A binder for this site on the COX assembly mitochondrial protein from Chytridiomycetes faces a mixed chemical problem. Helices and loops set aromatic rings and prolines beside acidic and basic side chains, so it must cover greasy surface while finding partners for nearby charges.

Target sequence: MSALKQPPAPAVAASSEDSTLPPYFPLKLRKCAQVADTFFACFEKESFPNGDPAVGRKAVATCAEPLAAYKACMEKFVGPRAERR

Starting nanobody: QVQLQESGGGLVQAGGSLRLSCAASGRTDSISTMGWFRQAPGKEREFVAAITWRFGFTKYVDSVKGRFTISRDNSKNTVYLEMNSLKPEDTAVYYCGARGGIGYIVLDEDDYDYWGQGTQVTVSS

A model of the two together, with the target as the first chain:
Amino acid sequence: MSALKQPPAPAVAASSEDSTLPPYFPLKLRKCAQVADTFFACFEKESFPNGDPAVGRKAVATCAEPLAAYKACMEKFVGPRAERR
Amino acid sequence: QVQLQESGGGLVQAGGSLRLSCAASGRTDSISTMGWFRQAPGKEREFVAAITWRFGFTKYVDSVKGRFTISRDNSKNTVYLEMNSLKPEDTAVYYCGARGGIGYIVLDEDDYDYWGQGTQVTVSS
């Protein structure tokens, strides 16, 4: 599944919580480099396949704090629902 | 060291299609993102599309959305750009770029570490 070039909103992040991947994921703007690097390092580590089919959903939940910081910075420039660039 | 080799450029009529390829060699295990940029005469190099290696997430510049498709073949260390409904304004030298580190997408050419020599795409009306 990770081979899809346009993932839908990741099925693993379809919770009612605000821990969903934004539509501009995985874009990193230089203006947000610090918070983006923190989130993406967490996400890549926690989403590594381990036999659990829920690993991606758990990665989003585990990385919720850095995800929120990433969103807060990026939304200053691209908007919360825009898929730009 | 990573070496990138583009191919597939050429002359095509407006409305036509081309498929570009970019083959990576050398220390390809360090690549996390590959992308395509283009440079028309007298213009700056602009982002066209990119794909993350591990998960295959993609981004496109707005002017090519719905017409161009980026894809990858991990077994061949190759990315492709399928270009459909080509327009004269798509005429440019197309460059393949690659970067290592964290698998996110960046739009600035200065954030890509390796480049190919470019392949010319010319779209005649």

Numbering is sequential along each chain, not by an antibody scheme. None of these binders has been made or assayed; all structures and outcomes are computed predictions. Each step makes one nanobody mutation in the baseline, the best design so far, which is replaced only when a variant outranks it.

Problem: What does p.Tyr104Pro do in CDR3?

Solution: Predicted affinity falls. Tyr104 hydrogen-bonds to the target's Lys28 and Asp37 and rests against Lys28 and Phe40. Proline lacks both the aromatic ring and the hydroxyl, and the variant cannot be placed reliably.

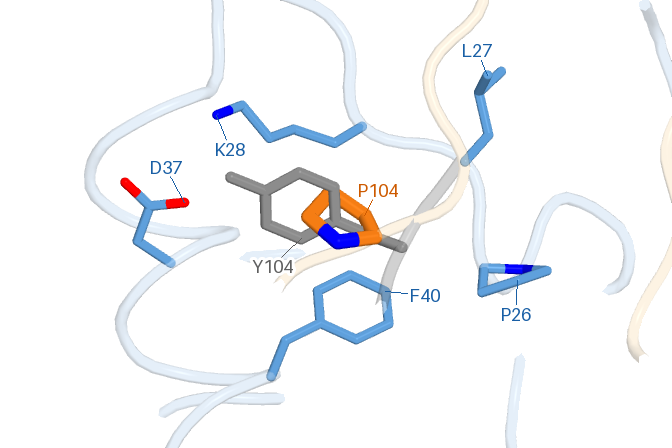
Mutation p.Tyr104Pro overlaid on the baseline pose, with the old side chain gray, the new one orange, and target residues, including Lys28, Asp37 and Phe40, blue. These views use one predicted model apiece and draw its polar contacts as dashes; the text goes by what most predictions agree on, which may be fewer bonds.

Problem: How does p.Ile105Met, in CDR3, fare?

Solution: It ranks worse. Ile105 pairs its backbone with those of target Pro26 and Lys28 while its side chain covers Pro26. With methionine the pose is uncertain, suggesting that hydrophobicity without isoleucine's branched shape is not enough.

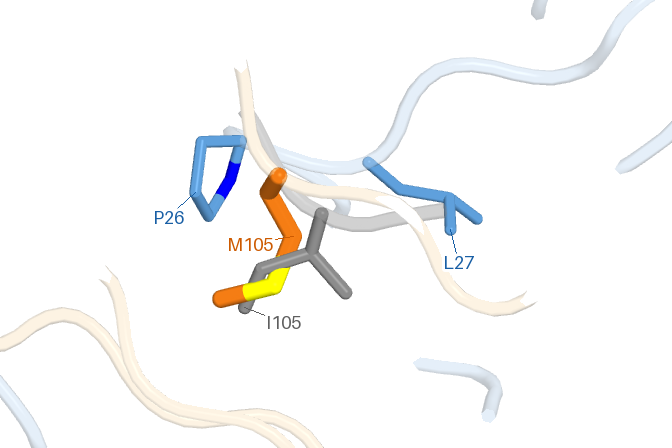
Mutation p.Ile105Met overlaid on the baseline pose, near target Pro26 and Leu27.

Problem: What follows from lengthening a CDR3 acid with p.Asp111Glu?

Solution: Predicted affinity rises sharply, giving a new baseline. Asp111 forms a salt bridge with target Arg30; Glu111 bridges to both Lys28 and Arg30 and lies against the latter, probably thanks to its extra reach. The binder's Asp110 also gains a bridge to Arg30, while Tyr104 loses its hydrogen bond to Lys28.

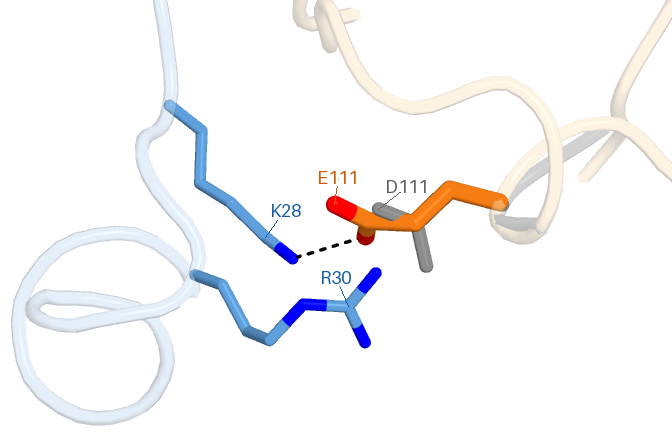
Mutation p.Asp111Glu with target Lys28 and Arg30.

Problem: How does p.Tyr104Gln compare in CDR3?

Solution: It scores below the baseline. Glutamine keeps tyrosine's contacts with target Lys28 and Phe40 and its hydrogen bond to Asp37, and adds one to Lys28. But the pose shifts: the binder's Arg99 approaches the like-charged Lys28, and Glu111 loses its bridge there and its packing against Arg30. The aromatic ring may help hold the loop in position.

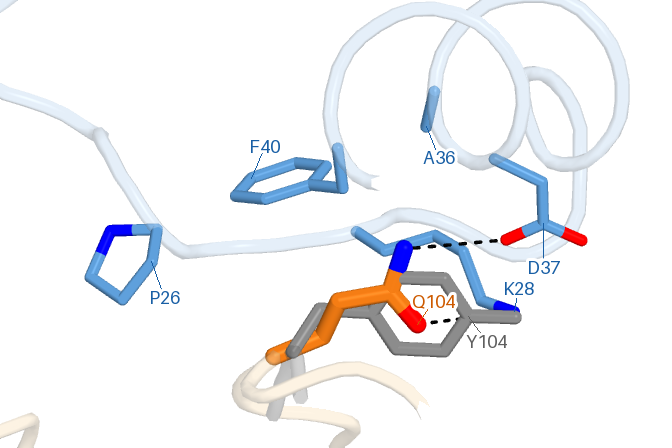
Mutation p.Tyr104Gln with target Lys28, Asp37 and Phe40.

Problem: What happens when p.Phe55Tyr adds a hydroxyl in CDR2?

Solution: Predicted affinity decreases. Phe55 nestles against target Phe43 and Ser47, whereas tyrosine instead hydrogen-bonds to Ser47's side chain and backbone. Those bonds apparently do not repay the lost packing.

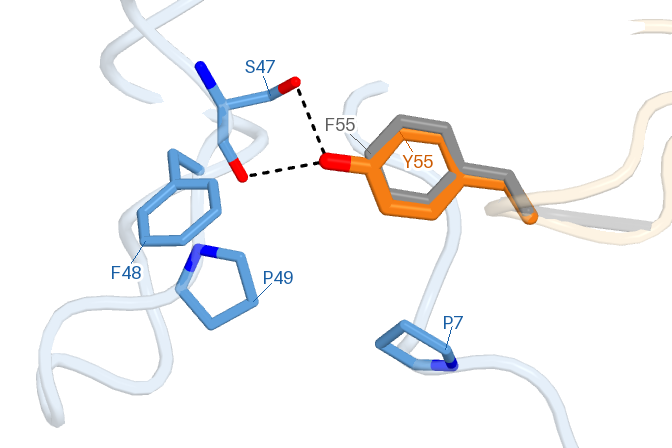
Mutation p.Phe55Tyr near target Ser47, Phe48 and Pro49, with the old binder overlaid on the new pose.

Problem: What is the effect of trimming CDR3 with p.Ile102Ala?

Solution: The variant ranks better and becomes the baseline. Ile102 touches target Asp37 and Phe40; alanine sits against Glu44. Tyr104 switches its hydrogen bond from Asp37 to Lys28, and Glu111 loses its Lys28 bridge. Less bulk may let the loop settle against the helix, though the contacts do not clearly explain the gain.

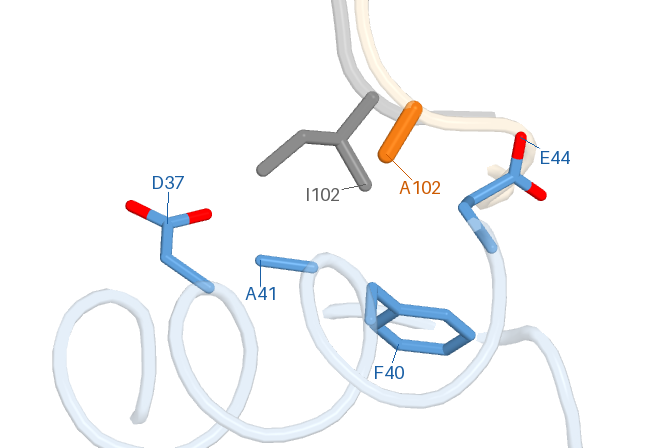
Mutation p.Ile102Ala with target Asp37, Phe40, Ala41 and Glu44.

Problem: Where does p.Phe55Val, in CDR2, rank?

Solution: It scores far below the baseline. Phenylalanine leans on target Ser47, but valine only grazes Glu44, Ser47 and Phe48. Other binder residues pick up contacts, yet Ala102 loses Glu44 and Tyr104 its hydrogen bond to Lys28. Together with the tyrosine result, this suggests a preference for a large, wholly nonpolar ring.

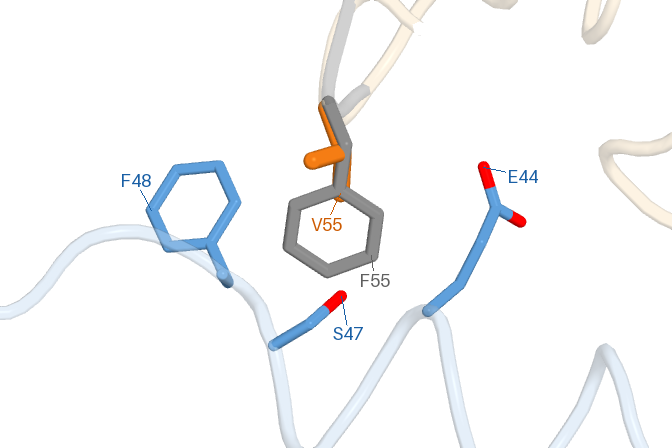
Mutation p.Phe55Val near target Glu44, Ser47 and Phe48, with the old binder overlaid on the new pose.

Problem: What does adding a CDR3 side chain through p.Gly103Met do?

Solution: Predicted affinity is lower. Gly103 hydrogen-bonds through its backbone to target Glu44. Methionine reaches Phe43, but that bond disappears, as does Ala102's contact with Glu44. A side chain here probably hinders the backbone's close approach.

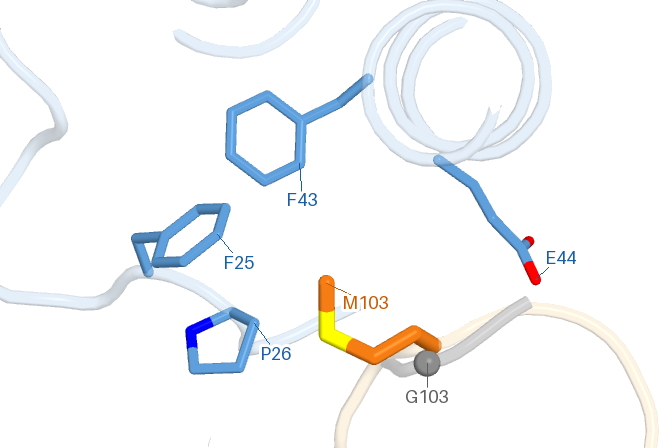
Mutation p.Gly103Met with target Phe25, Pro26, Phe43 and Glu44.

Problem: How does p.Ile105Ser affect CDR3?

Solution: Predicted affinity falls steeply, and no dependable pose emerges. Serine could in principle keep isoleucine's backbone bonds to target Pro26 and Lys28, so the missing branched, nonpolar cover over Pro26 is the likelier cause.

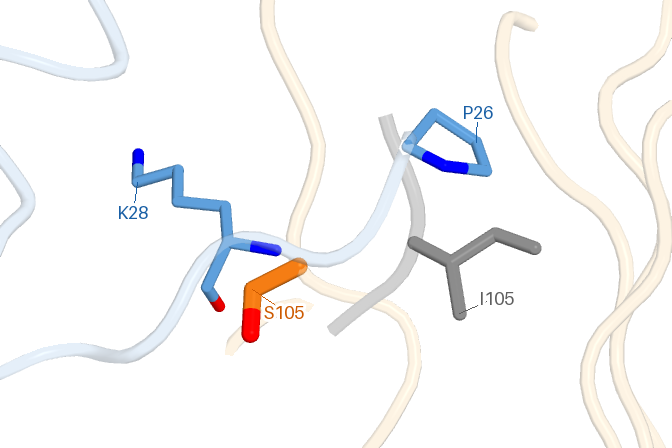
Mutation p.Ile105Ser overlaid on the baseline pose, near target Pro26 and Lys28.

Problem: What comes of p.Phe57Val in CDR2?

Solution: It ranks much worse. Phe57 lies against target Phe25 and Pro26, both good partners for an aromatic face. Valine is presumably too small to span them, and the binder's placement becomes uncertain.

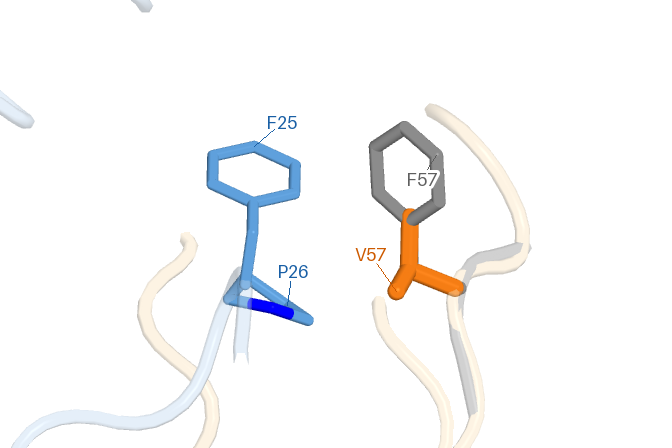
Mutation p.Phe57Val overlaid on the baseline pose, near target Phe25 and Pro26.

Problem: What if p.Ile105Asp introduces a charge into CDR3?

Solution: Predicted affinity is far lower, with no trustworthy pose. Despite the target's nearby Lys28 and Arg30, the side chain's partner here is nonpolar Pro26. Methionine, serine and aspartate all rank worse, pointing to a need for both isoleucine's shape and its greasiness.

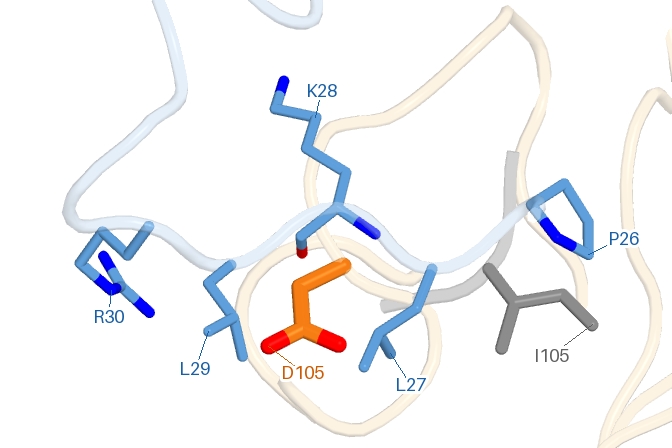
Mutation p.Ile105Asp overlaid on the baseline pose, near target Pro26, Lys28 and Arg30.

Problem: How does the similarly sized swap p.Val106Thr fare in CDR3?

Solution: Predicted affinity increases, and the mutation is carried forward. Valine presses against target Lys28, while threonine only brushes it. Glu111 regains its Lys28 bridge but gives up Arg30, and Phe55 gains contact with target Phe43. The benefit may be indirect, with a more polar neighbour helping Lys28 pair with Glu111.

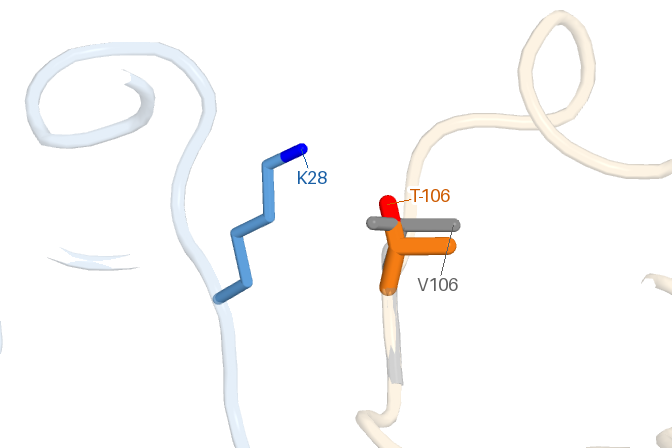
Mutation p.Val106Thr with target Lys28.

Problem: What does p.Arg54Pro do in CDR2?

Solution: The variant scores well below the baseline. Arg54 forms a salt bridge with target Glu44, hydrogen-bonds to Ser47's side chain and the backbones of Glu44 and Ser47, and lies along Phe48 and Pro49. Proline, short and uncharged, makes no lasting contact. Phe55 also loses target Phe43, and Ala102 loses Glu44.

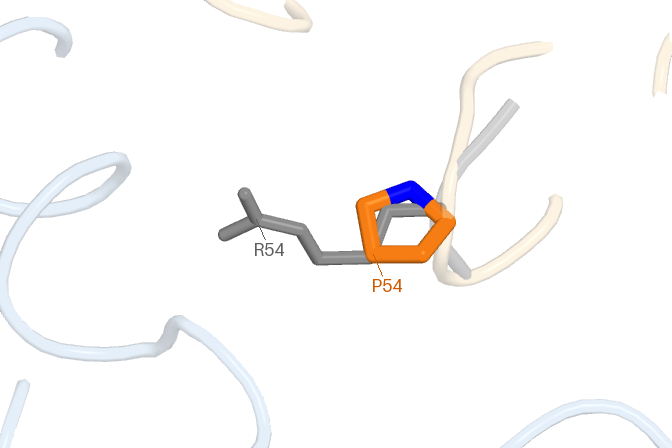
Mutation p.Arg54Pro, with the old binder overlaid on the new pose and no target residue close enough to draw.

Problem: What about an aromatic at that position, p.Arg54Tyr?

Solution: Predicted affinity drops substantially, and the complex cannot be modelled with confidence. Tyrosine offers bulk but, like proline, probably cannot replace arginine's charge and hydrogen bonding around target Glu44 and Ser47.

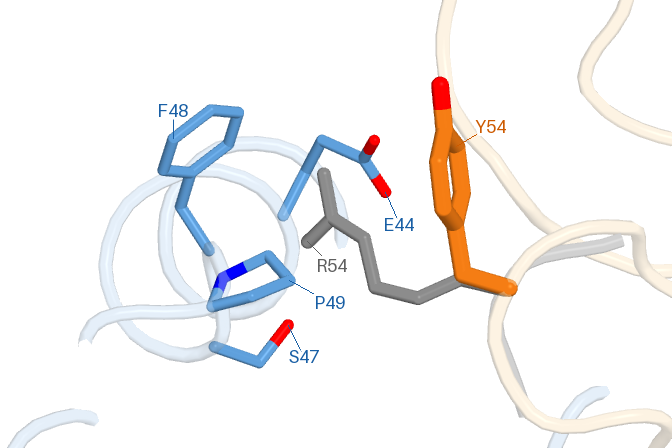
Mutation p.Arg54Tyr overlaid on the baseline pose, near target Glu44, Ser47, Phe48 and Pro49.

Problem: How does p.Gly103Tyr compare in CDR3?

Solution: It ranks far worse. Tyrosine rests against target Glu44 in place of glycine's backbone hydrogen bond. Arg54 loses target Phe48 and Pro49, and Ala102 loses Phe40. As with methionine, added bulk seems to disturb the fit.

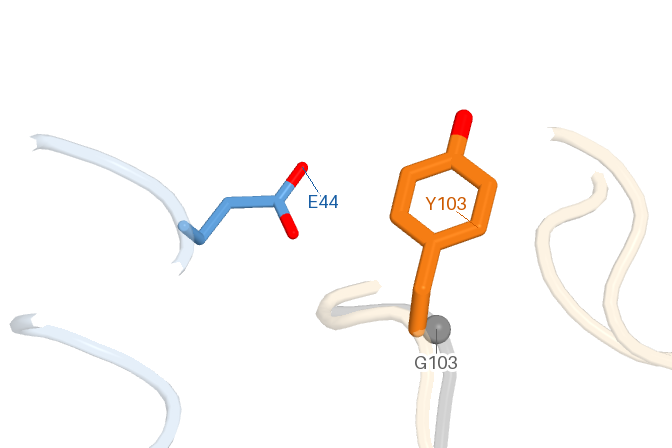
Mutation p.Gly103Tyr near target Glu44, with the old binder overlaid on the new pose.

Problem: What results from p.Gly101Ser in CDR3?

Solution: Predicted affinity is much lower, and the pose is unreliable. Gly101 makes only glancing contact with target Glu44, so contacts do not explain this. The loop may need a backbone conformation that glycine adopts most easily.

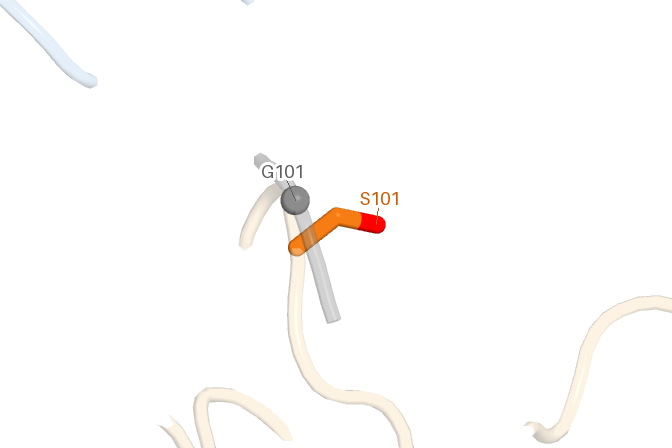
Mutation p.Gly101Ser, with no target residue close enough to draw.

The best design combines p.Asp111Glu, p.Ile102Ala and p.Val106Thr. It ranks far better than the start and has a confidently predicted interface.

Final nanobody: QVQLQESGGGLVQAGGSLRLSCAASGRTDSISTMGWFRQAPGKEREFVAAITWRFGFTKYVDSVKGRFTISRDNSKNTVYLEMNSLKPEDTAVYYCGARGGAGYITLDEDEYDYWGQGTQVTVSS

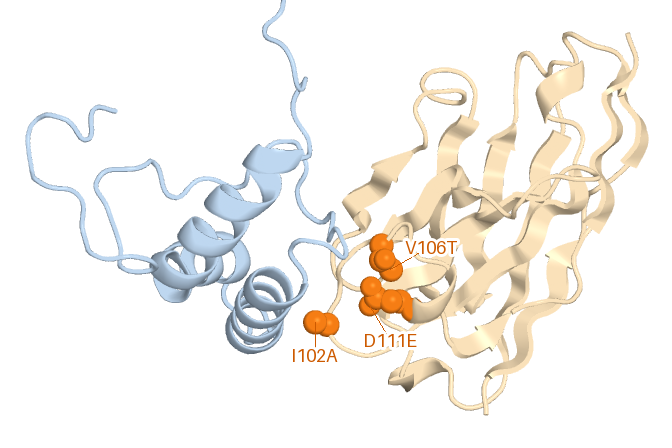
The final complex, with the target pale blue, the binder pale orange and the side chains changed from the start as orange spheres.

For this target, the predictions favor a CDR2 with Arg54 reaching target Glu44 and Ser47, Phe55 against Phe43 and Ser47, and Phe57 over Phe25 and Pro26. In CDR3, they favor a compact Gly101, Ala102 and Gly103 beside target Glu44, aromatic Tyr104 against Lys28 and Phe40, branched Ile105 on Pro26, polar Thr106, and the longer acid Glu111 paired with Lys28. The binder's Lys59, Leu107 and Asp108 also engage the target's Pro23–Tyr24 stretch, Leu27 and Arg30 respectively, but were never varied. The predictions argue against replacing Arg54 or Ile105, adding side chains at the two glycines, shrinking the aromatic rings, or trading their packing for hydrogen bonds.